# Side-chain swaps in a minibinder against a Paracoccus adenylyltransferase

The starting design is a helical minibinder of 79 residues. It rests its first, third and fourth helices against a patch of loops and helices on its target, a probable nicotinate-nucleotide adenylyltransferase from Paracoccus.

Target sequence: MIAKTPLVLPGMRIGLLGGSFDPAHEGHVHITENALCRFGLDRVWWLVSPGNPLKTQGPAPIDARIDKARQLMRHPKVDITDIEAQLGTRLTVDTIAALQRQCPGVHFVWLMGSDNLVQFDRWDRWNEIAQRVPLGVLARPGSRLAARRSRTARILRRWRLPEANARLLPVMNTPAWVLANLPMSHLSSTLIRLGRSPQTEETG

Starting design: MSKEDLSPEERDRLFEEELERNFREREELFEAAAEAAGEGEGAFEELLREASPKNREILEAFVEEGVSPADMLEETRRR

Modelled complex:
Amino acid sequence: MIAKTPLVLPGMRIGLLGGSFDPAHEGHVHITENALCRFGLDRVWWLVSPGNPLKTQGPAPIDARIDKARQLMRHPKVDITDIEAQLGTRLTVDTIAALQRQCPGVHFVWLMGSDNLVQFDRWDRWNEIAQRVPLGVLARPGSRLAARRSRTARILRRWRLPEANARLLPVMNTPAWVLANLPMSHLSSTLIRLGRSPQTEETG
Amino acid sequence: MSKEDLSPEERDRLFEEELERNFREREELFEAAAEAAGEGEGAFEELLREASPKNREILEAFVEEGVSPADMLEETRRR
Repeated sequence: MIAKTPLVLPGMRIGLLGGSFDPAHEGHVHITENALCRFGLDRVWWLVSPGNPLKTQGPAPIDARIDKARQLMRHPKVDITDIEAQLGTRLTVDTIAALQRQCPGVHFVWLMGSDNLVQFDRWDRWNEIAQRVPLGVLARPGSRLAARRSRTARILRRWRLPEANARLLPVMNTPAWVLANLPMSHLSSTLIRLGRSPQTEETG
Repeated sequence: MSKEDLSPEERDRLFEEELERNFREREELFEAAAEAAGEGEGAFEELLREASPKNREILEAFVEEGVSPADMLEETRRR
């Protein structure tokens, strides 16, 4: 199965951010902008999930989610994509494998929030994901300790790059990962002051 | 080819063995880079020329980012 991708050339460093984006929100923008800078990425691709047809409750139609995401995320280095729908893949490991086959010479980095890292060892074939692609983890204040205590972080502790060297991550041999600090966004601070809960980052 | 036929303990052991091999390979690359950097630019350029394409990309990233191979080796060993 072949997907129509954004423009891509060998040697490019591309972050992959999976999620439902239902709808996309400022938290997705915040993590994306930080990832571009911290990991020295040429681009970030949002992988808007197709949804699970077996669930009784699903996200809004993918076209609507993509349209809203493009209205919100206007950064010139970010592409909003339906690549997983085109590939017909359901598991992250299969999406990554297909992209690596289709885009030889490209340096992909799997991006996730700290909450995703805490659950990562429960993803189907998570070991294979970690062997295929470096992991760029961005941790909100207050979640960094849980991320460091996760089973994934303990198993892969020796393959963690210092945050100061995060720009090396895309080209490292795998396994490789970075736990980078994600500063509190302006919107999250405003919502806290108004007594509302900030939105939780949702990836993969 | 039969990873699904392994017990959970056997799968974990296999993964740990793969991790240990990858760690030794990374350590060897950083050791070579640290030694070559200490010998001067000519030695490092020769390391680049002899390196696999993947290792060359890693070494070139060290240069581009100004990363000391010796410092990276020390950090790798401390974990």

All structures and binding effects here are computed, not measured, and may be mistaken. Each mutant is made from the baseline, meaning the best design so far.

## Glu64 to Asn

Binder Glu64, in helix 3, forms a salt bridge with target Arg13. Might swapping it for Asn weaken predicted binding?

No, the prediction is about equivalent, and the baseline stays. Asn64 has no lasting contact with the target, and binder Asp12 and Phe15 lose target Arg151 and Ile155, respectively. These contacts seem dispensable, as salt bridges competing with water often are.

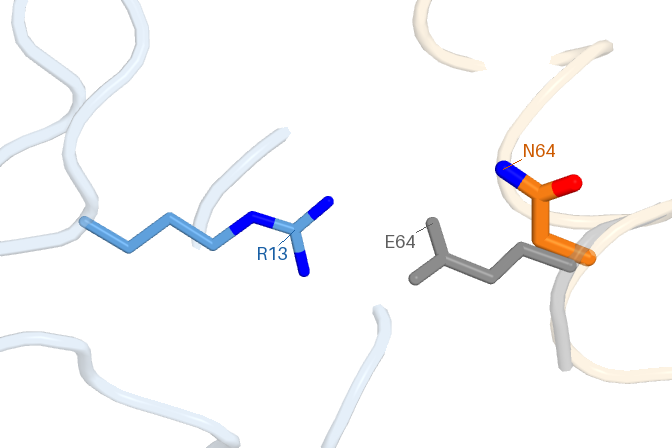
Glu64 to Asn beside target Arg13, with the old side chain gray, the new one orange and target residues blue. Here and below, any dashes link polar atoms that lie close in one sampled model; only those that persist from model to model count as bonds in the text.

## Arg26 to Ser

Binder Arg26, in helix 1, lies against target Met172 and hydrogen-bonds to the backbone of target Asn173 and Pro175. Is Ser an improvement or a regression?

A predicted regression. Ser26 only grazes target Asn173, probably because it is too short to reach the backbone oxygens that arginine engages.

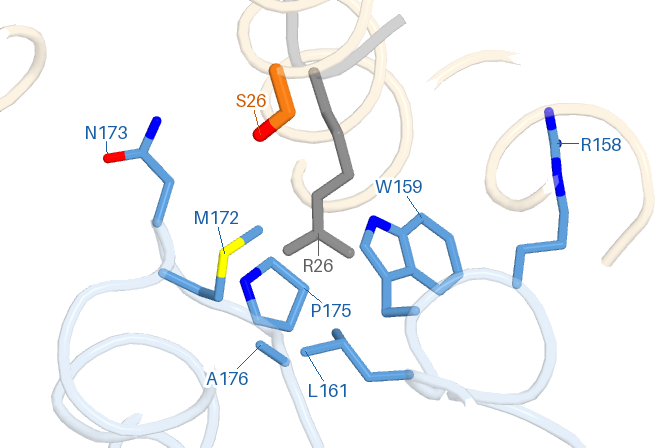
Arg26 to Ser, with target residues including Met172, Asn173 and Pro175.

## Phe23 to Asp

Binder Phe23, in helix 1, rests on target Arg158 and Trp159. Is binding worse or better with Asp?

Worse, in the model. Asp23 still touches Trp159 and forms a salt bridge with Arg158, but binder Glu20 loses its own bridge to that arginine. The mutant apparently gives up aromatic packing merely to relocate a charge pair.

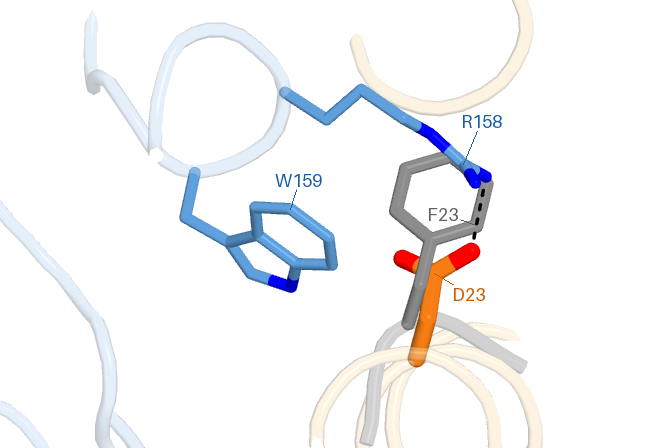
Phe23 to Asp beside target Arg158 and Trp159.

## Phe15 to Asn

Binder Phe15, also in helix 1, nestles against target Trp126, Asn127, Gln131 and Ile155. Is Asn an upgrade over the baseline?

No, it is a computed downgrade. Asn15 just brushes target Asn127, and the bridge from binder Asp12 to target Arg151 disappears. A small amide likely cannot cover the surface that the ring does.

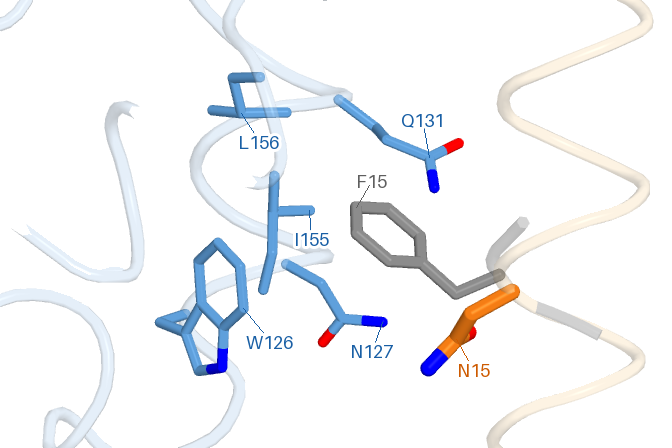
Phe15 to Asn near target Trp126, Asn127, Gln131 and Ile155.

## Glu75 to Tyr

Binder Glu75, in helix 4, touches target Pro162. Would ordering the Tyr mutant give you a better binder?

Yes, a better one is predicted, and it becomes the baseline. Tyr75 covers target Leu161 and Pro162, and binder Met72 also reaches that proline. An aromatic ring plausibly suits this nonpolar stretch better than a carboxylate. The gain comes despite binder Asp12 and Phe15 losing target Arg151 and Ile155.

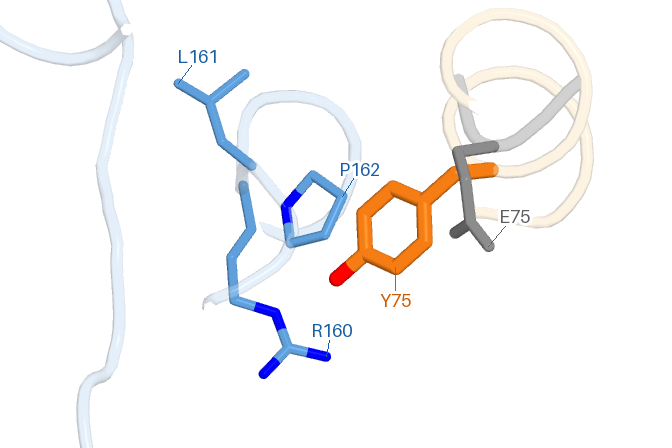
Glu75 to Tyr beside target Arg160, Leu161 and Pro162.

## Glu65 to Tyr

Binder Glu65, in helix 3, leans on target Arg167 and Leu168 and forms a salt bridge with the arginine. Does Tyr make this a weaker binder?

It is predicted to be stronger, in fact, and Tyr65 joins the baseline. It lies against target Arg13 and Arg167 and hydrogen-bonds to Arg13. Binder Arg26 gains a hydrogen bond to target Asn173, and binder Met72 touches target Leu168. Aromatic rings pair well with arginine's flat end, which may outweigh the lost bridge.

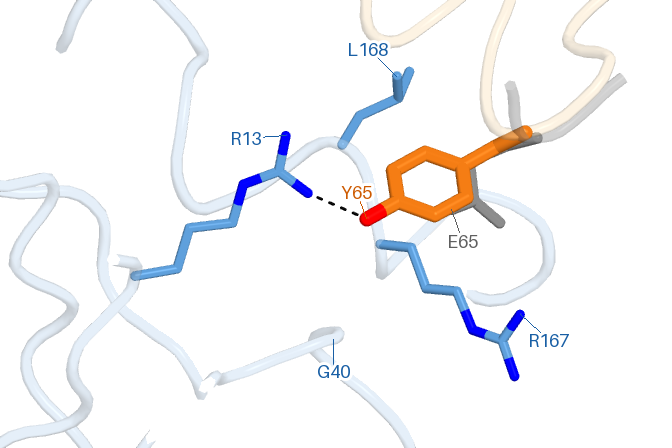
Glu65 to Tyr near target Arg13, Arg167 and Leu168.

## Leu19 to His

Binder Leu19, in helix 1, sits among target Leu156, Trp159 and Pro175. For binding, is His an improvement or a regression?

A large predicted regression. The mutant cannot be placed reliably on the target, so its contacts are unknown. A polar ring is presumably a poor match for a hydrophobic niche that fits leucine.

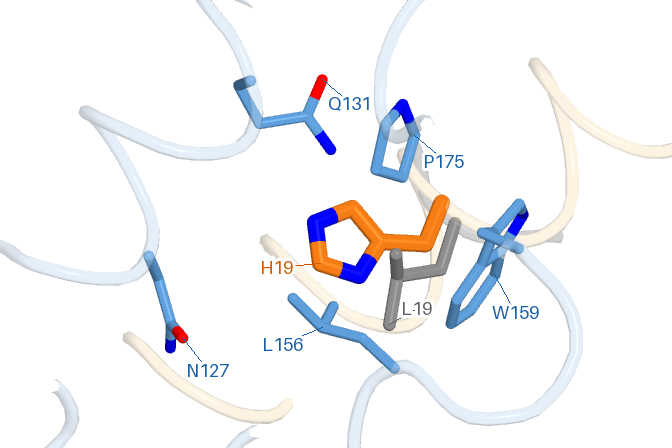
Leu19 to His, with target residues including Leu156, Trp159 and Pro175.

## Tyr75 to Ser

Binder Tyr75 spans target Leu161 and Pro162. Is binding worse or better with Ser?

It is computed to be worse, so Tyr75 stays. Ser75 scarcely reaches Pro162, and new hydrogen bonds from binder Arg79 to target Arg157 and Arg160 do not compensate. With both Glu and Ser trailing Tyr, broad nonpolar contact seems to matter here.

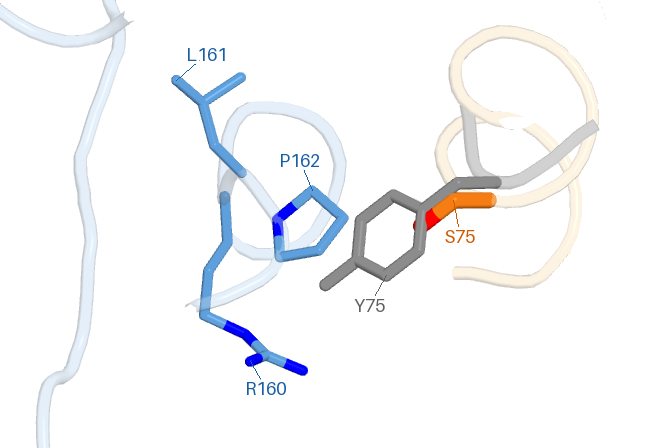
Tyr75 to Ser beside target Arg160, Leu161 and Pro162.

## Ile58 to Gln

Binder Ile58, in helix 3, touches target Met172. Is Gln an upgrade?

No, the prediction is a sideways move, and the baseline keeps Ile. Gln58 contacts target Met172 and hydrogen-bonds to the side chain and backbone of target Asn173. Binder Asn22 and Asn55 also gain hydrogen bonds, but binder Arg26 and Lys54 lose some, so the changes may cancel.

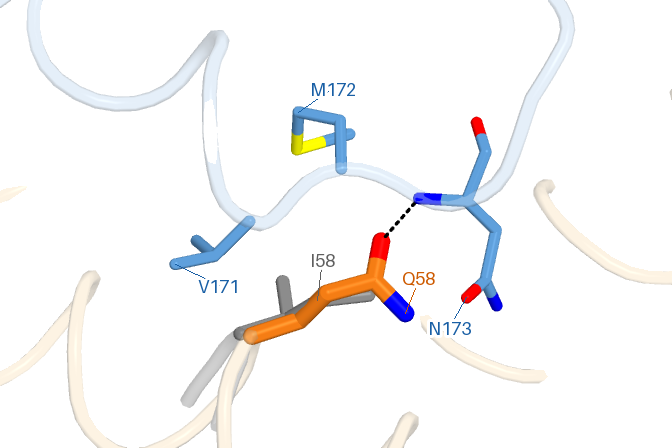
Ile58 to Gln beside target Val171, Met172 and Asn173.

## Ile58 to Glu

Binder Ile58 still rests against target Met172. Would ordering the Glu mutant give you a better binder than you have now?

Yes, a better one is expected, and Glu58 is carried forward. It touches the same target residues as Gln did, with similar hydrogen bonds to Asn173, which binder Asn55 again engages. Binder Arg26 shifts its packing from target Met172 to Trp159. The contacts do not clearly explain the advantage over Gln, though a charged acceptor may form stronger hydrogen bonds.

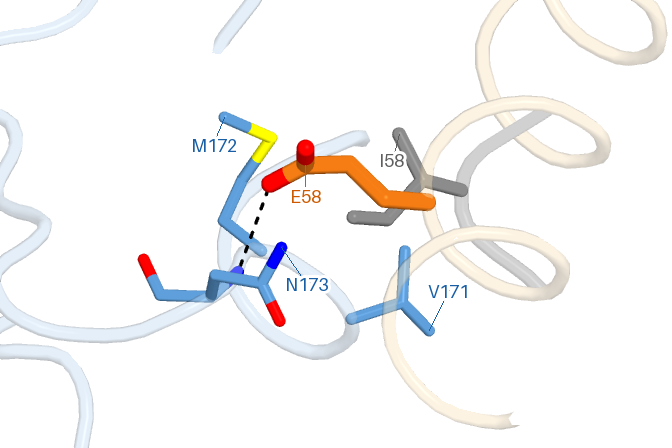
Ile58 to Glu beside target Val171, Met172 and Asn173.

## Glu39 to Arg

Binder Glu39, in helix 1, makes no persistent contact with the target. Could Arg here make a weaker binder?

Yes, predicted binding weakens. Arg39 does not engage the target either, so contacts leave this unexplained. The charge reversal might disturb the binder's fold or its attraction to an arginine-rich surface.

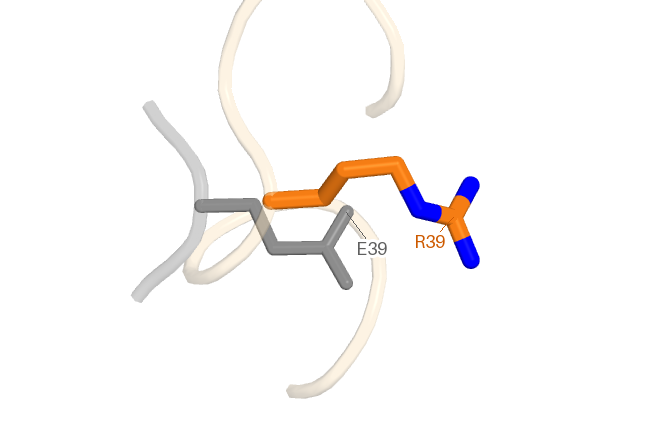
Glu39 to Arg, with no target residue near enough to draw.

## Asn22 to Asp

In helix 1, binder Asn22 now lies against target Trp159 and hydrogen-bonds to it and to the backbone of target Thr174. Is Asp an improvement or a regression?

A regression, by the computation. Asp22 still touches Trp159 but loses the hydrogen bonds, and added packing by binder Phe15 and Leu19 does not make up for it. The site probably needs an amide, which can donate as well as accept.

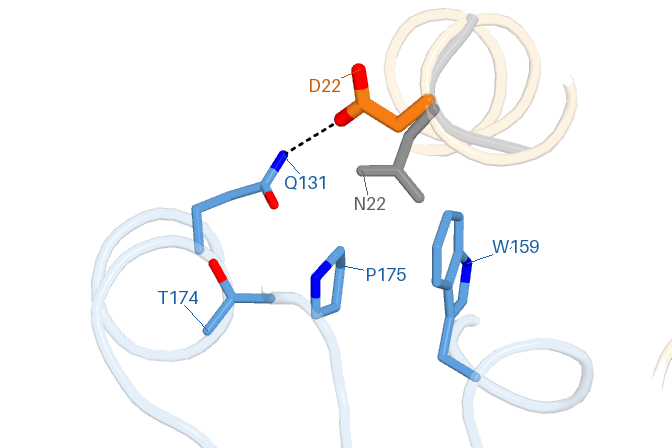
Asn22 to Asp near target Gln131, Trp159, Thr174 and Pro175.

## Lys54 to Arg

Binder Lys54, in helix 3, lies alongside target Asn173. Is binding worse or better with Arg?

Neither: modelled binding is about unchanged, and Lys stays. Arg54 keeps the same contact, while binder Glu57 gains a hydrogen bond to target His107. Either long, positive side chain seems to serve.

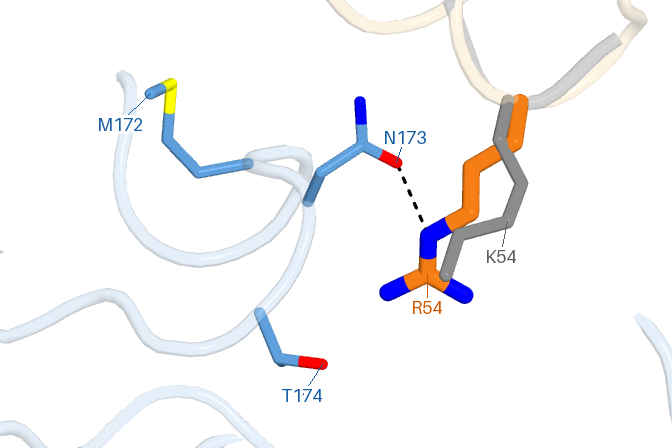
Lys54 to Arg beside target Met172, Asn173 and Thr174.

## Arg26 to Glu

Binder Arg26 now leans on target Trp159 while still bonding to the backbone of target Asn173 and Pro175. Is Glu an upgrade over the baseline?

No, it is a steep predicted downgrade, and no trustworthy bound arrangement emerges. Glutamate cannot donate hydrogen bonds to backbone oxygens and may repel them. Together with the Ser mutant, this suggests a need for both reach and donor groups.

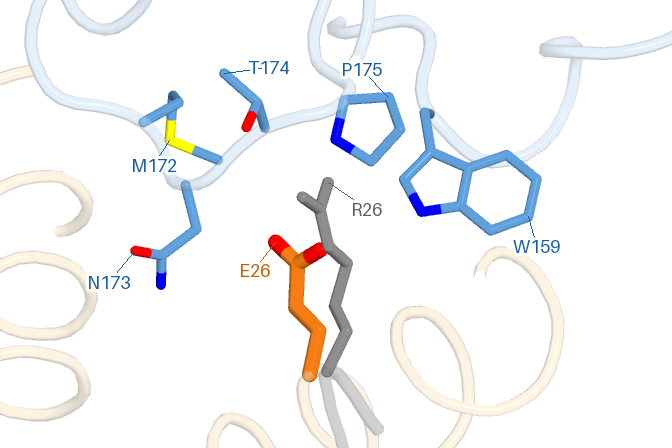
Arg26 to Glu, overlaid on the baseline's pose, near target Trp159, Asn173 and Pro175.

## Leu19 to Ile

Binder Leu19 now contacts target Leu156 and Trp159. Would ordering the Ile mutant give you a better binder?

No, a far worse one is predicted. Ile19 keeps Trp159 but trades Leu156 for target Pro175, and binder Asn22 loses its hold on target Trp159 and Thr174. Branching nearer the backbone may shift how the helix sits. Since His also fares badly, shape appears to count as well as hydrophobicity.

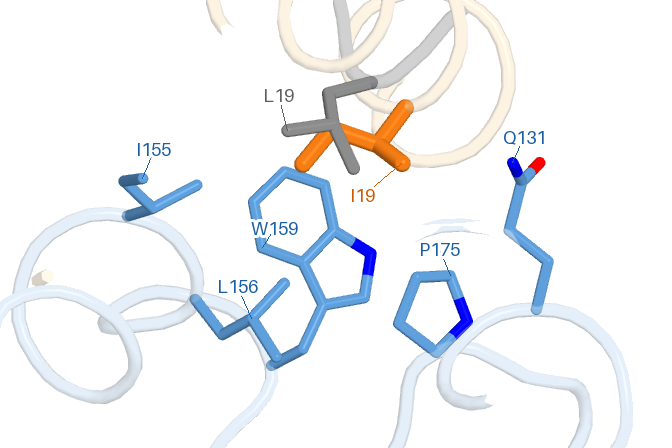
Leu19 to Ile, with target residues including Leu156, Trp159 and Pro175.

## The resulting design

The best design carries Ile58 to Glu, Glu65 to Tyr and Glu75 to Tyr. Its predicted binding is far better than the starting design's, and its interface is modelled with confidence.

Final design: MSKEDLSPEERDRLFEEELERNFREREELFEAAAEAAGEGEGAFEELLREASPKNREELEAFVEYGVSPADMLEYTRRR

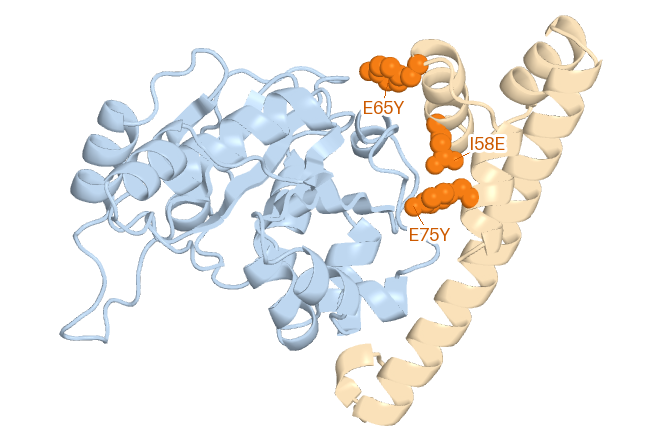
The whole final complex, with the target pale blue, the binder pale orange and the changed side chains as orange spheres.

## What this target wants

On binder helix 1, the predictions favor aromatic rings at 15 and 23, leucine specifically at 19, an amide at 22 and a long, positive hydrogen-bond donor at 26. All but Phe15 gather around target Trp159. On the other helices, they favor a carboxylate at 58 facing target Asn173, tyrosine at 65 by target Arg13 and Arg167, and tyrosine at 75 over target Leu161 and Pro162. The binder tolerates Arg at 54 and Asn at 64.

The predictions argue against small polar residues at binder positions 15, 23, 26 and 75, against reshaping Leu19, and against reversing the charge at 39. Although the target patch is rich in arginine, they also disfavor acids at binder positions 22, 23 and 26, where packing and well-placed hydrogen bonds appear to matter more than opposite charge.